# Side-chain replacements in a minibinder against a single-stranded DNA-binding protein

The surface covered by this 67-residue minibinder was a stretch of β-sheet, flanked by a short helix and a loop, on a single-stranded DNA-binding protein from Gammaproteobacteria. The strands presented a mixture of basic and aliphatic side chains, the helix a glutamate and a tyrosine, and the loop a histidine and a serine. All structures and binding outcomes described here were computed rather than measured.

Target sequence: MYTNHINTVCVSGEVNKVIIRPEYDTIMLILDNKQEMDRNGKIEMVVSSIQVKIPQDLYDKEFKEIIRGDNLMISGCLVTDKVHSGELTVVRVQAQKLIHRAPKPIEGFGGSRFLTR

Starting binder sequence: SNDIDAALVEHKVGDYEVVVFLEDNHIELFAFDKNGKQSAKRVTDYDPKDVNVDFLKKLAEKFVATL

The two are predicted to dock like this:
């Protein structure tokens, strides 16, 4: 049976943009994924901008009111879309479930002063 | 580089941040204001031979100029 292939991904990151596309009945989420890599004892931060497609009905059920700065964990699958008149194929995450949402932390008194040394 | 290797370009133009979405047969432009809210959208055609990062950024600048 060649129709039972596995395509499952779990990604997490910080919401950068929520793009409303009513013509396609979808939301495009730009999710900034930050990964620490340990290379020879040196920690390096790698940031990836992940495009997440969310059907409007799933958005209304599970993703409603997400905003820039929220930290999300999402499960779904990888899909490919053709762009640039078919000259480029891009990989996007097709969202299936919101696993976890941690809202953007509320800034305390003094705001950004707590972030300086 | 100037070559397109993703379907999306982000470009800050004045007080706006513009997301340029390169789709199969058109370009979508989304403007986000200083509060991070989507405040404008435009769809335009393109000639695939013209497309590179500089072209998309210039398109974003022209878009903001009309806002």
């Amino acid at each position: 049976m060649y129709t039972n292939h596995i395509n499952t991904v779990c990604v997490s990151g910080e919401v950068n943009k929520v793009i409303i596309r009513p013509e396609y009945d979808t939301i495009m989420l730009i999710l900034d994924n930050k990964q620490e890599m340990d290379r020879n004892g040196k920690i390096e931060m790698v940031v990836s901008s992940i495009q997440v497609k969310i059907p409007q009905d799933l958005y209304d059920k599970e993703f409603k009111e997400i905003i820039r700065g929220d930290n999300l964990m999402i499960s779904g699958c990888l899909v490919t879309d053709k762009v640039h008149s078919g000259e480029l194929t891009v990989v996007r995450v097709q969202a299936q479930k919101l696993i976890h949402r941690a809202p953007k932390p509320i800034e305390g008194f003094g705001g950004s002063r707590f972030l300086t040394r | 580089s100037n070559d397109i290797d993703a379907a999306l370009v982000e470009h800050k133009v004045g007080d706006y941040e513009v997301v340029v979405f390169l789709e199969d047969n058109h370009i979508e432009l989304f403007a986000f204001d200083k509060n991070g809210k989507q405040s404008a959208k435009r769809v335009t055609d393109y000639d695939p031979k013209d497309v590179n990062v500089d072209f998309l950024k210039k398109l974003a600048e022209k878009f903001v100029a009309t806002l």

In the starting model, the binder's sheet lay across target Lys17, Ile19 and Arg21, while one of its turns paired with the backbone of target His84 and Ser85. Each variant was built on the running best, initially the starting design, and compared with it. Replacements that were merely tolerated were not carried forward.

## 1. L22I

L22I was predicted to be tolerated. In the binder's second strand, isoleucine rested against target His84 as leucine had, and binder Tyr46 gained a hydrogen bond to target Ser85. Either branching pattern appeared to fit.

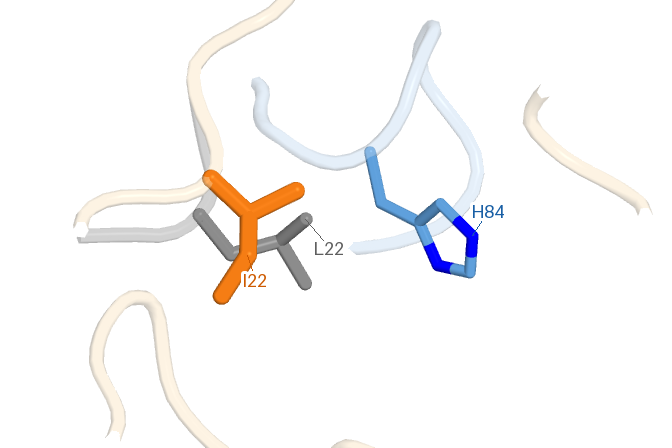
L22I beside target His84, with the old side chain in gray, the new one in orange and the target in blue. The close-ups each come from a single predicted structure, whose polar contacts are dashed; the text follows the consensus of the predictions, so the two can differ.

## 2. D24T

Predicted affinity was about the same with D24T. In the binder's turn, aspartate had contacted target Lys82 and Ser85 and hydrogen-bonded to the backbone of Ser85 and Gly86. Threonine bonded to the Lys82 backbone instead. The main-chain pairing with Ser85 survived and may have mattered more than either side chain.

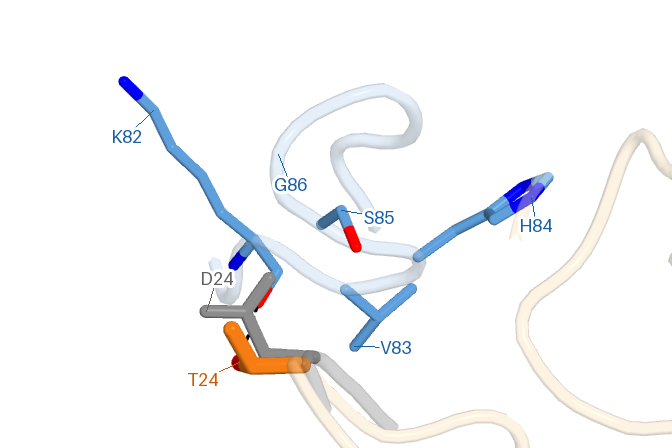
D24T with the target segment from Lys82 to Gly86.

## 3. F32Y and V43R

Together, F32Y and V43R were predicted to be tolerated. In the binder's third strand, Tyr32 stayed against target Lys17 but exchanged packing on Ile19 for a hydrogen bond to the Val18 backbone, possibly an even trade. Binder position 43 stayed peripheral, grazing target Glu23 as valine and Tyr24 as arginine.

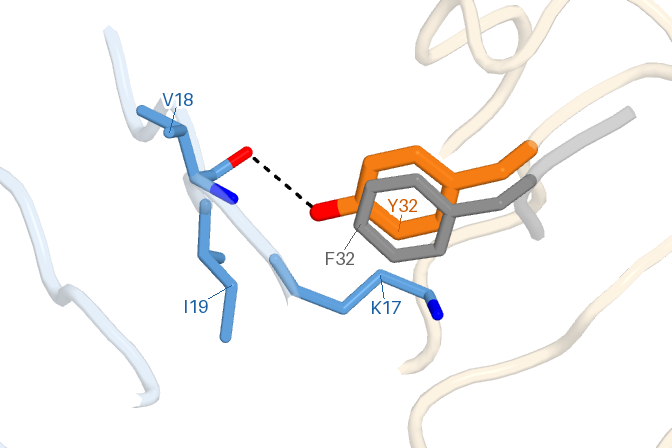
F32Y near target Lys17, Val18 and Ile19.

## 4. E10Y and H26M

E10Y with H26M left predicted affinity essentially unchanged. Tyrosine in the binder's first strand gave up glutamate's hydrogen bond to target Asn16 and salt bridge to Lys17. Methionine at loop position 26 lost the hydrogen bond to target Tyr24. These polar contacts seemed dispensable, although new packing of binder Phe32 on target Val18 may have compensated.

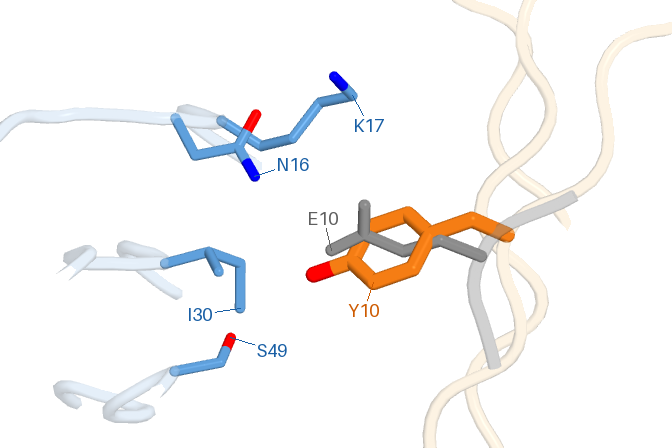
E10Y with target Asn16, Lys17, Ile30 and Ser49.

## 5. I4T

I4T made little difference to predicted affinity. Isoleucine in the binder's N-terminal loop had only brushed target Leu88, and threonine sat just as loosely by His84 and Leu88. There was probably little hydrophobic contact to lose.

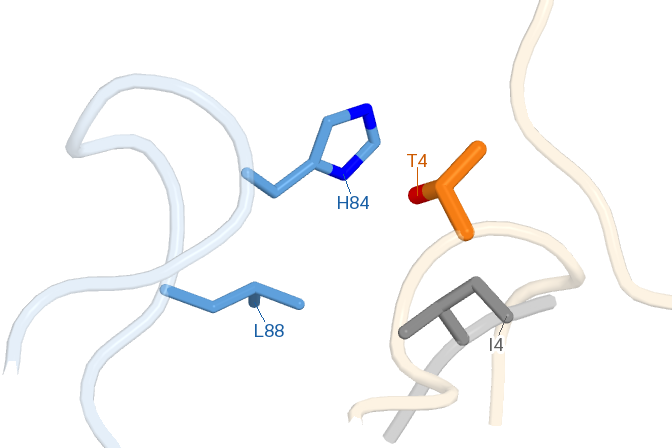
I4T near target His84 and Leu88.

## 6. E23Y and H26Y

The pair E23Y and H26Y was predicted to be tolerated. Binder Glu23 had formed salt bridges with target Arg21 and Arg92. Tyrosine instead lay against Arg21 and hydrogen-bonded to it, keeping the main-chain bond to target His84. Binder Tyr26 bonded to target Tyr24 as histidine had. Aromatic rings often associate well with arginine, which may have offset the lost charge pairing.

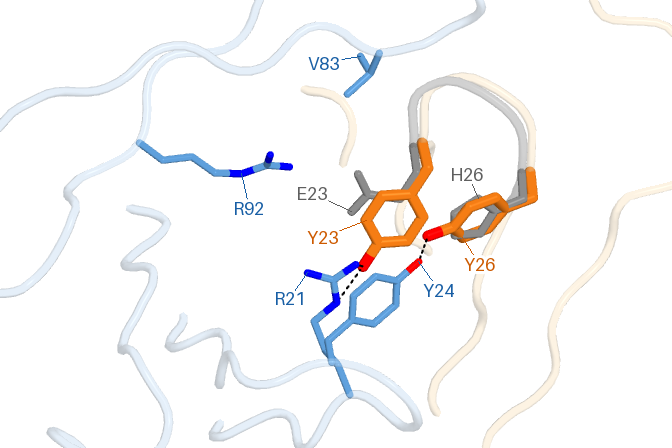
E23Y and H26Y with target Arg21, Tyr24, Val83 and Arg92.

## 7. I4W

With I4W, predicted affinity stayed level. The large indole reached from the binder's loop to pack against target His84 and Leu88, which isoleucine had not done, but binder Ala7 lost its packing on target Val90. The added bulk apparently just redistributed contact.

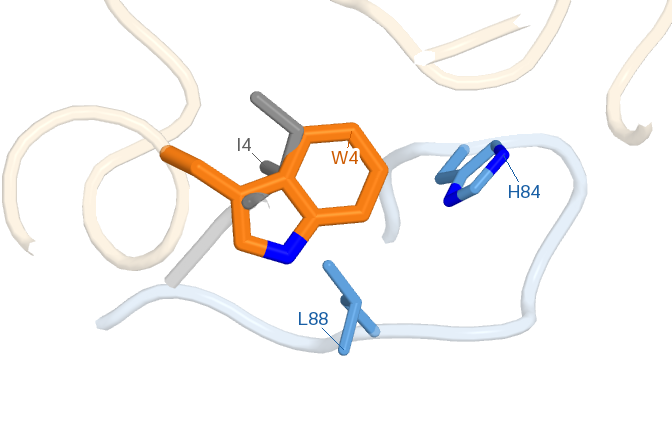
I4W near target His84 and Leu88.

## 8. D24P and E28D

D24P combined with E28D was predicted to be tolerated. Proline lay against target Lys82 and Val83 and preserved the turn's main-chain bond to Ser85. In the binder's third strand, Asp28 lost glutamate's salt bridge to target Arg21 but also escaped the like charge of target Glu23, effects that may have cancelled. Binder Arg42 took over from Lys41 in pairing with that target glutamate.

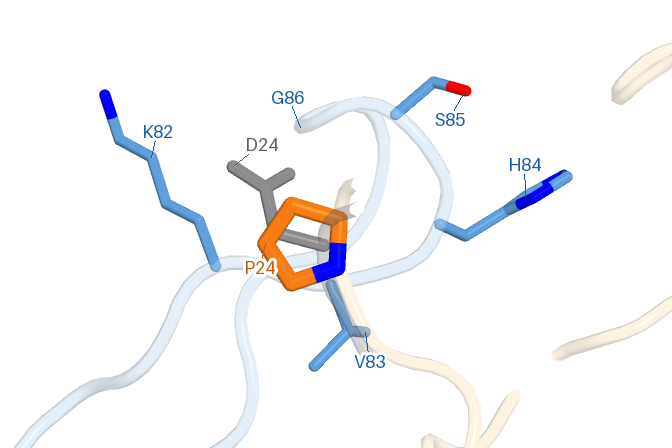
D24P alongside target Lys82 through Gly86.

## 9. F21M and D24L

Predicted affinity increased greatly with F21M and D24L, and this variant became the running best. Binder Phe21, in the second strand, had contacted target Arg21 and Met28, whereas methionine packed only against Arg21 in this model. Leu24 kept the packing on target Lys82 and Ser85 and the main-chain pairing with Ser85, but shed aspartate's other hydrogen bonds. Binder Phe32 and Gln38 gained packing on target Val18 and Ile20, respectively.

A flexible methionine may have let the sheets settle together, and leucine could suit the aliphatic stem of a lysine. Neither replacement was tested alone, however, and the contacts did not clearly explain so large a gain.

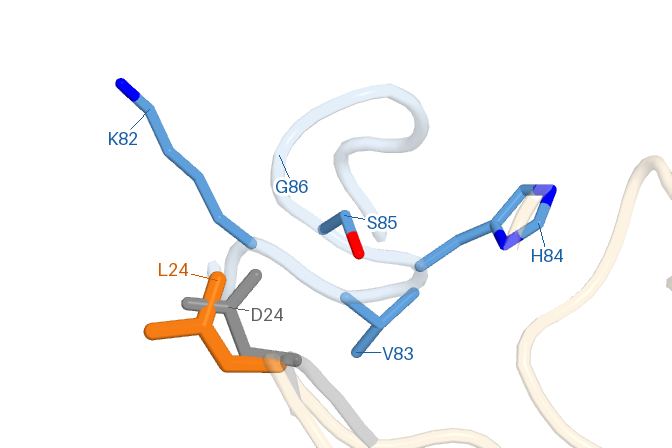
D24L with target Lys82, Val83, His84, Ser85 and Gly86.

## 10. D5S and E28D

D5S with E28D was predicted to be strongly advantageous, and both were carried forward. Binder loop position 5 stayed at the fringe, near target Leu88. This time Asp28 kept the salt bridge to target Arg21. New links joined the binder's Ala6 backbone to target Gln51 and binder Glu17 to target Arg68, while binder Arg42 replaced Lys41 opposite target Glu23.

The shorter acid may have allowed a closer fit. Since E28D had brought no gain in variant 8, though, the benefit could have come from Ser5 or depended on the combination.

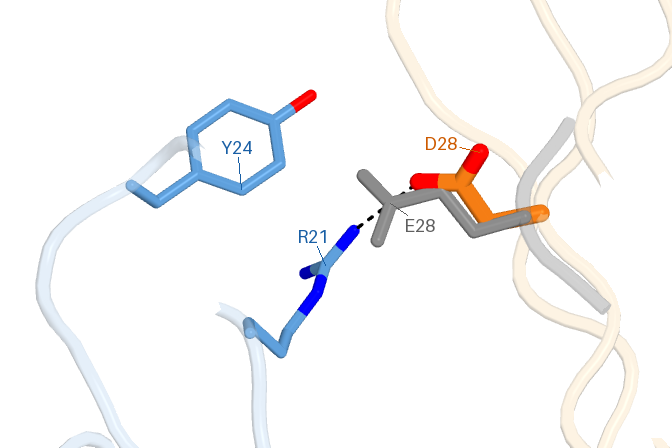
E28D near target Arg21 and Tyr24.

## 11. A7G

Predicted affinity was higher with A7G, which joined the running best. Alanine in the binder's N-terminal loop had packed against target Val90, while glycine only skimmed Leu88 and Val90. Elsewhere, binder Val19 gained target Ile30, binder Leu22 shifted from target His84 to Val83, and binder Met21 lost its packing on target Arg21. Removing the methyl group may have provided room or backbone freedom for better seating.

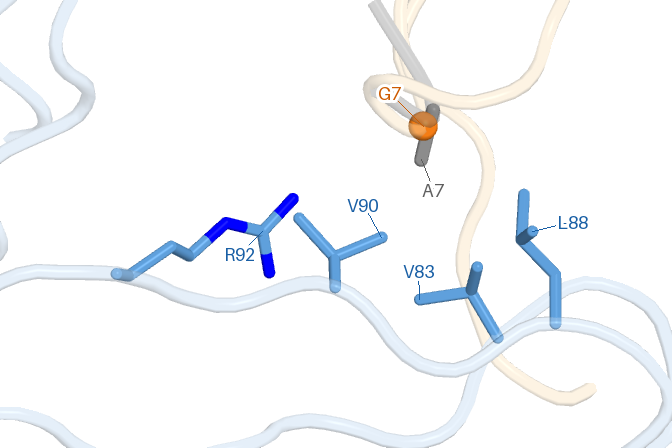
A7G with target Val83, Leu88, Val90 and Arg92.

## 12. V51I

V51I was predicted to be tolerated. Both side chains at this binder loop position leaned on target His84, and the extra carbon found no new partner.

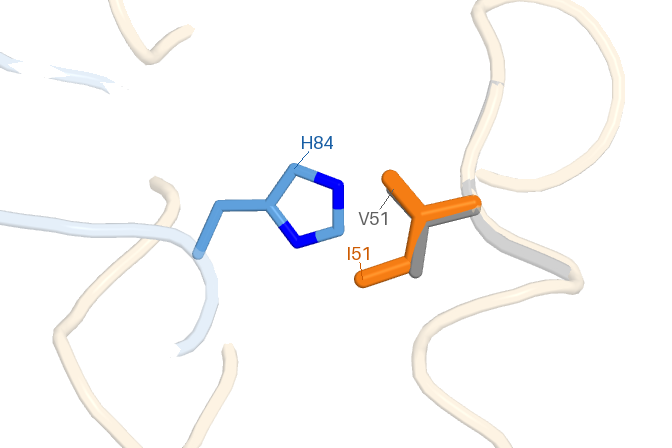
V51I beside target His84.

## 13. K62E

K62E had no appreciable effect on predicted affinity. Neither residue at this position in the binder's helix made consistent contact with the target, so the charge reversal was probably too remote to matter.

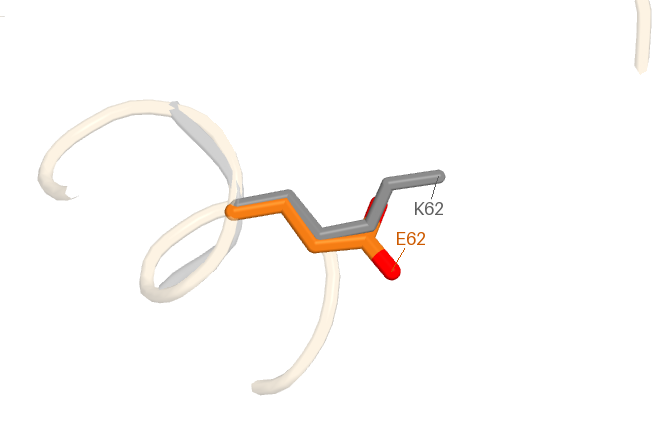
K62E, with no target residue near enough to be drawn.

## 14. S5Q and D28I

Predicted affinity decreased with S5Q and D28I, so the running best stood. Binder Gln5 remained as loosely placed by target Leu88 and Val90 as serine had been. Ile28 lost the salt bridge to target Arg21 and scarcely reached target Glu23 and Tyr24. The links from binder Glu10 to target Asn16 and binder Glu17 to target Arg68 also disappeared.

A hydrophobic residue in this polar patch was a plausible cause. Still, variant 8 had lost the same Arg21 bridge without penalty, and a contribution from S5Q could not be excluded.

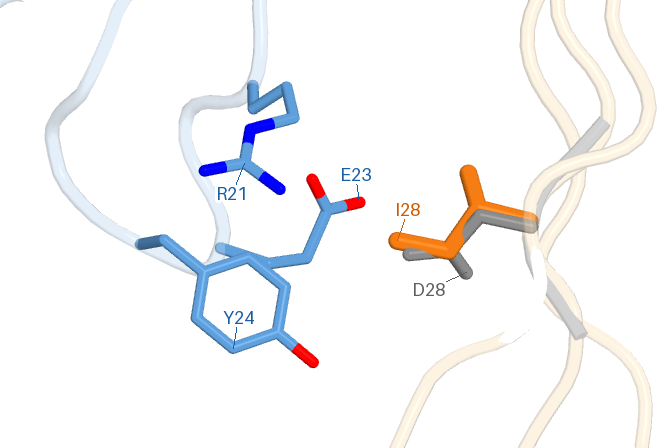
D28I near target Arg21, Glu23 and Tyr24.

## 15. G7Y

G7Y was predicted to be severely damaging and was dropped. Unlike glycine, tyrosine packed against target Gln51 and Val90. However, the binder's Ala6 backbone lost its bond to Gln51, binder Glu10 its salt bridge to target Lys17, and binder Val19 its contact with target Ile30. Given that glycine had also outperformed alanine, bulk here probably pushed neighbouring parts of the interface out of position.

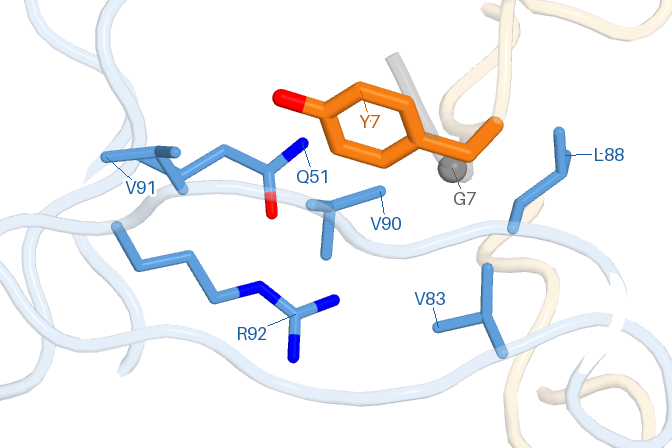
G7Y among target residues including Gln51, Leu88 and Val90.

## 16. F30Y

Predicted affinity held steady with F30Y. The ring, in the binder's third strand, still covered target Ile19 and Arg21, and its hydroxyl added hydrogen bonds to target Arg21 and Glu23. Binder Arg42 meanwhile lost its salt bridge to that glutamate, perhaps offsetting the gain.

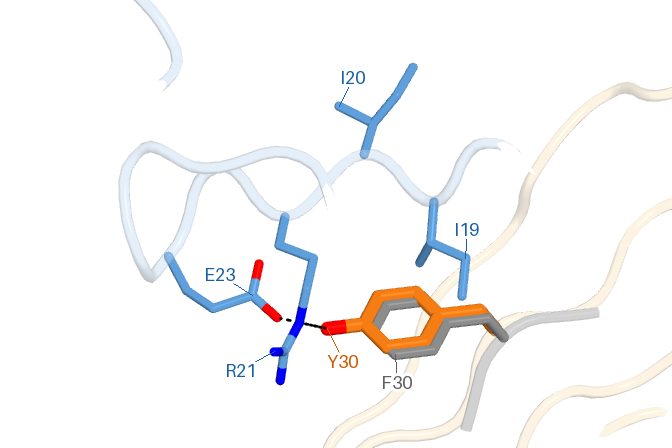
F30Y with target Ile19, Ile20, Arg21 and Glu23.

## 17. F30E

Predicted affinity was much lower with F30E, which was not kept. Glutamate still touched target Ile19, but lost the ring's packing on Arg21 without forming a salt bridge in return. It also sat near the like charge of target Glu23, and binder Arg42 lost its bonds to target Glu23 and Tyr24. As tyrosine had been tolerated, the likely causes were lost aromatic surface and charge repulsion.

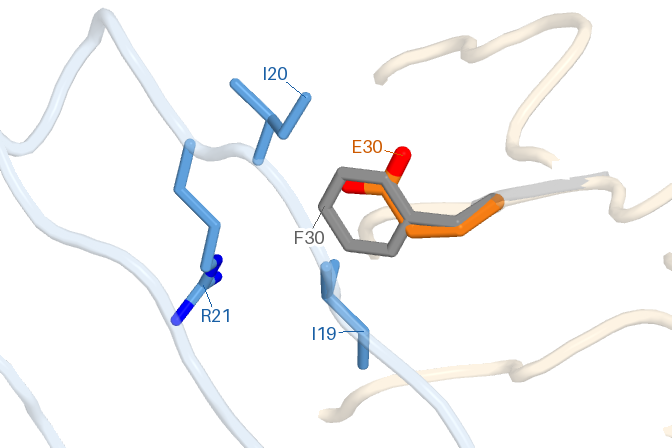
F30E with target Ile19, Ile20 and Arg21.

## 18. L24D and A40S

L24D with A40S was predicted to be tolerated. Restoring aspartate to the binder's turn traded packing on target Lys82 and Ser85 for hydrogen bonds to the backbone of Ser85 and Gly86, with the main-chain pairing intact. Binder position 40, in the fourth strand, had no lasting target contact either way. Leucine thus seemed nonessential, which hinted, without proof, that F21M had mattered more in variant 9.

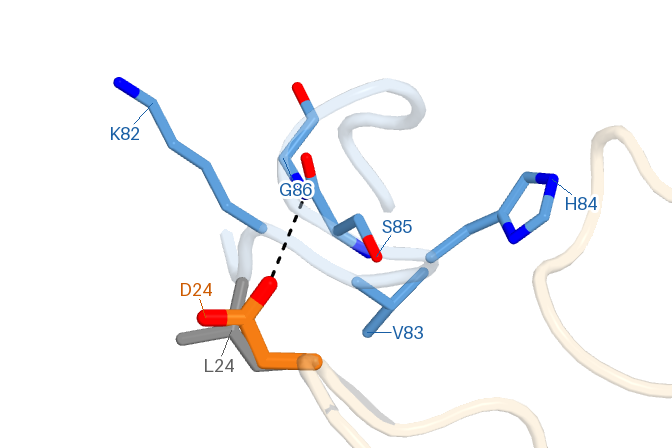
L24D beside the target stretch from Lys82 to Gly86.

## 19. P48V

P48V left predicted affinity about where it was. Proline in this binder loop had only grazed target His84 and Ser85. Valine packed against Ser85 and binder Leu22 regained His84, but these additions were apparently too modest to register.

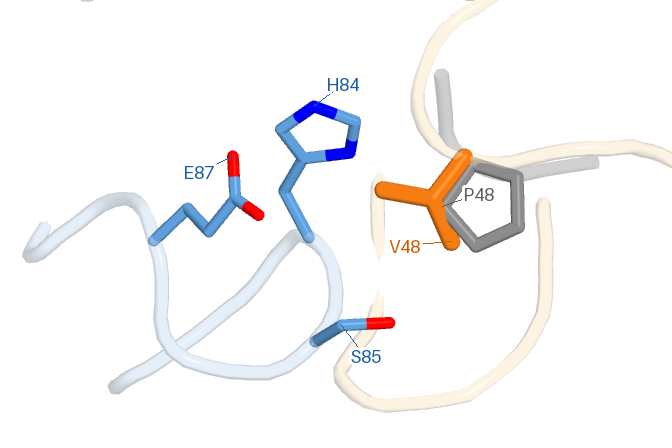
P48V near target His84, Ser85 and Glu87.

## The best design and what the target wants

The overall best was variant 11, carrying D5S, A7G, F21M, D24L and E28D. Its predicted affinity was far higher than that of the starting design, and its interface was modelled with confidence.

Final binder sequence: SNDISAGLVEHKVGDYEVVVMLELNHIDLFAFDKNGKQSAKRVTDYDPKDVNVDFLKKLAEKFVATL

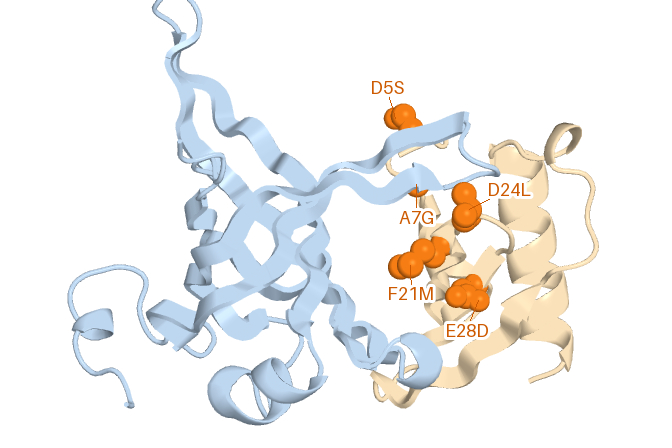
The final complex, with the target in pale blue, the binder in pale orange and the side chains that differ from the start as orange spheres.

The predictions favored a hydrophobic binder face over target Lys17, Ile19 and Arg21, supplied by Val19 and aromatic rings at positions 30 and 32, where phenylalanine and tyrosine both served. Beside it, they favored binder Met21 against target Met28 and Asp28 paired with target Arg21, although these improved the design only in company with Leu24 and Ser5, respectively. At binder position 7, glycine did best of the residues tried.

Along the target's His84 and Ser85 loop, the constant feature was main-chain pairing by binder positions 23 and 24, which accepted varied side chains. Aliphatic residues sufficed at nearby binder positions 22 and 51. Binder Glu10, Glu17, His26, Gln38 and Arg42 supplied further polar contacts, though those from positions 10 and 26 appeared replaceable.

The predictions argued against bulk at binder position 7, an acid at position 30 and, less certainly, a hydrophobic residue at position 28. Extra packing at positions 4 and 48 brought no benefit, so the favored approach was to preserve the fit of the whole interface ahead of adding contact at any one side chain.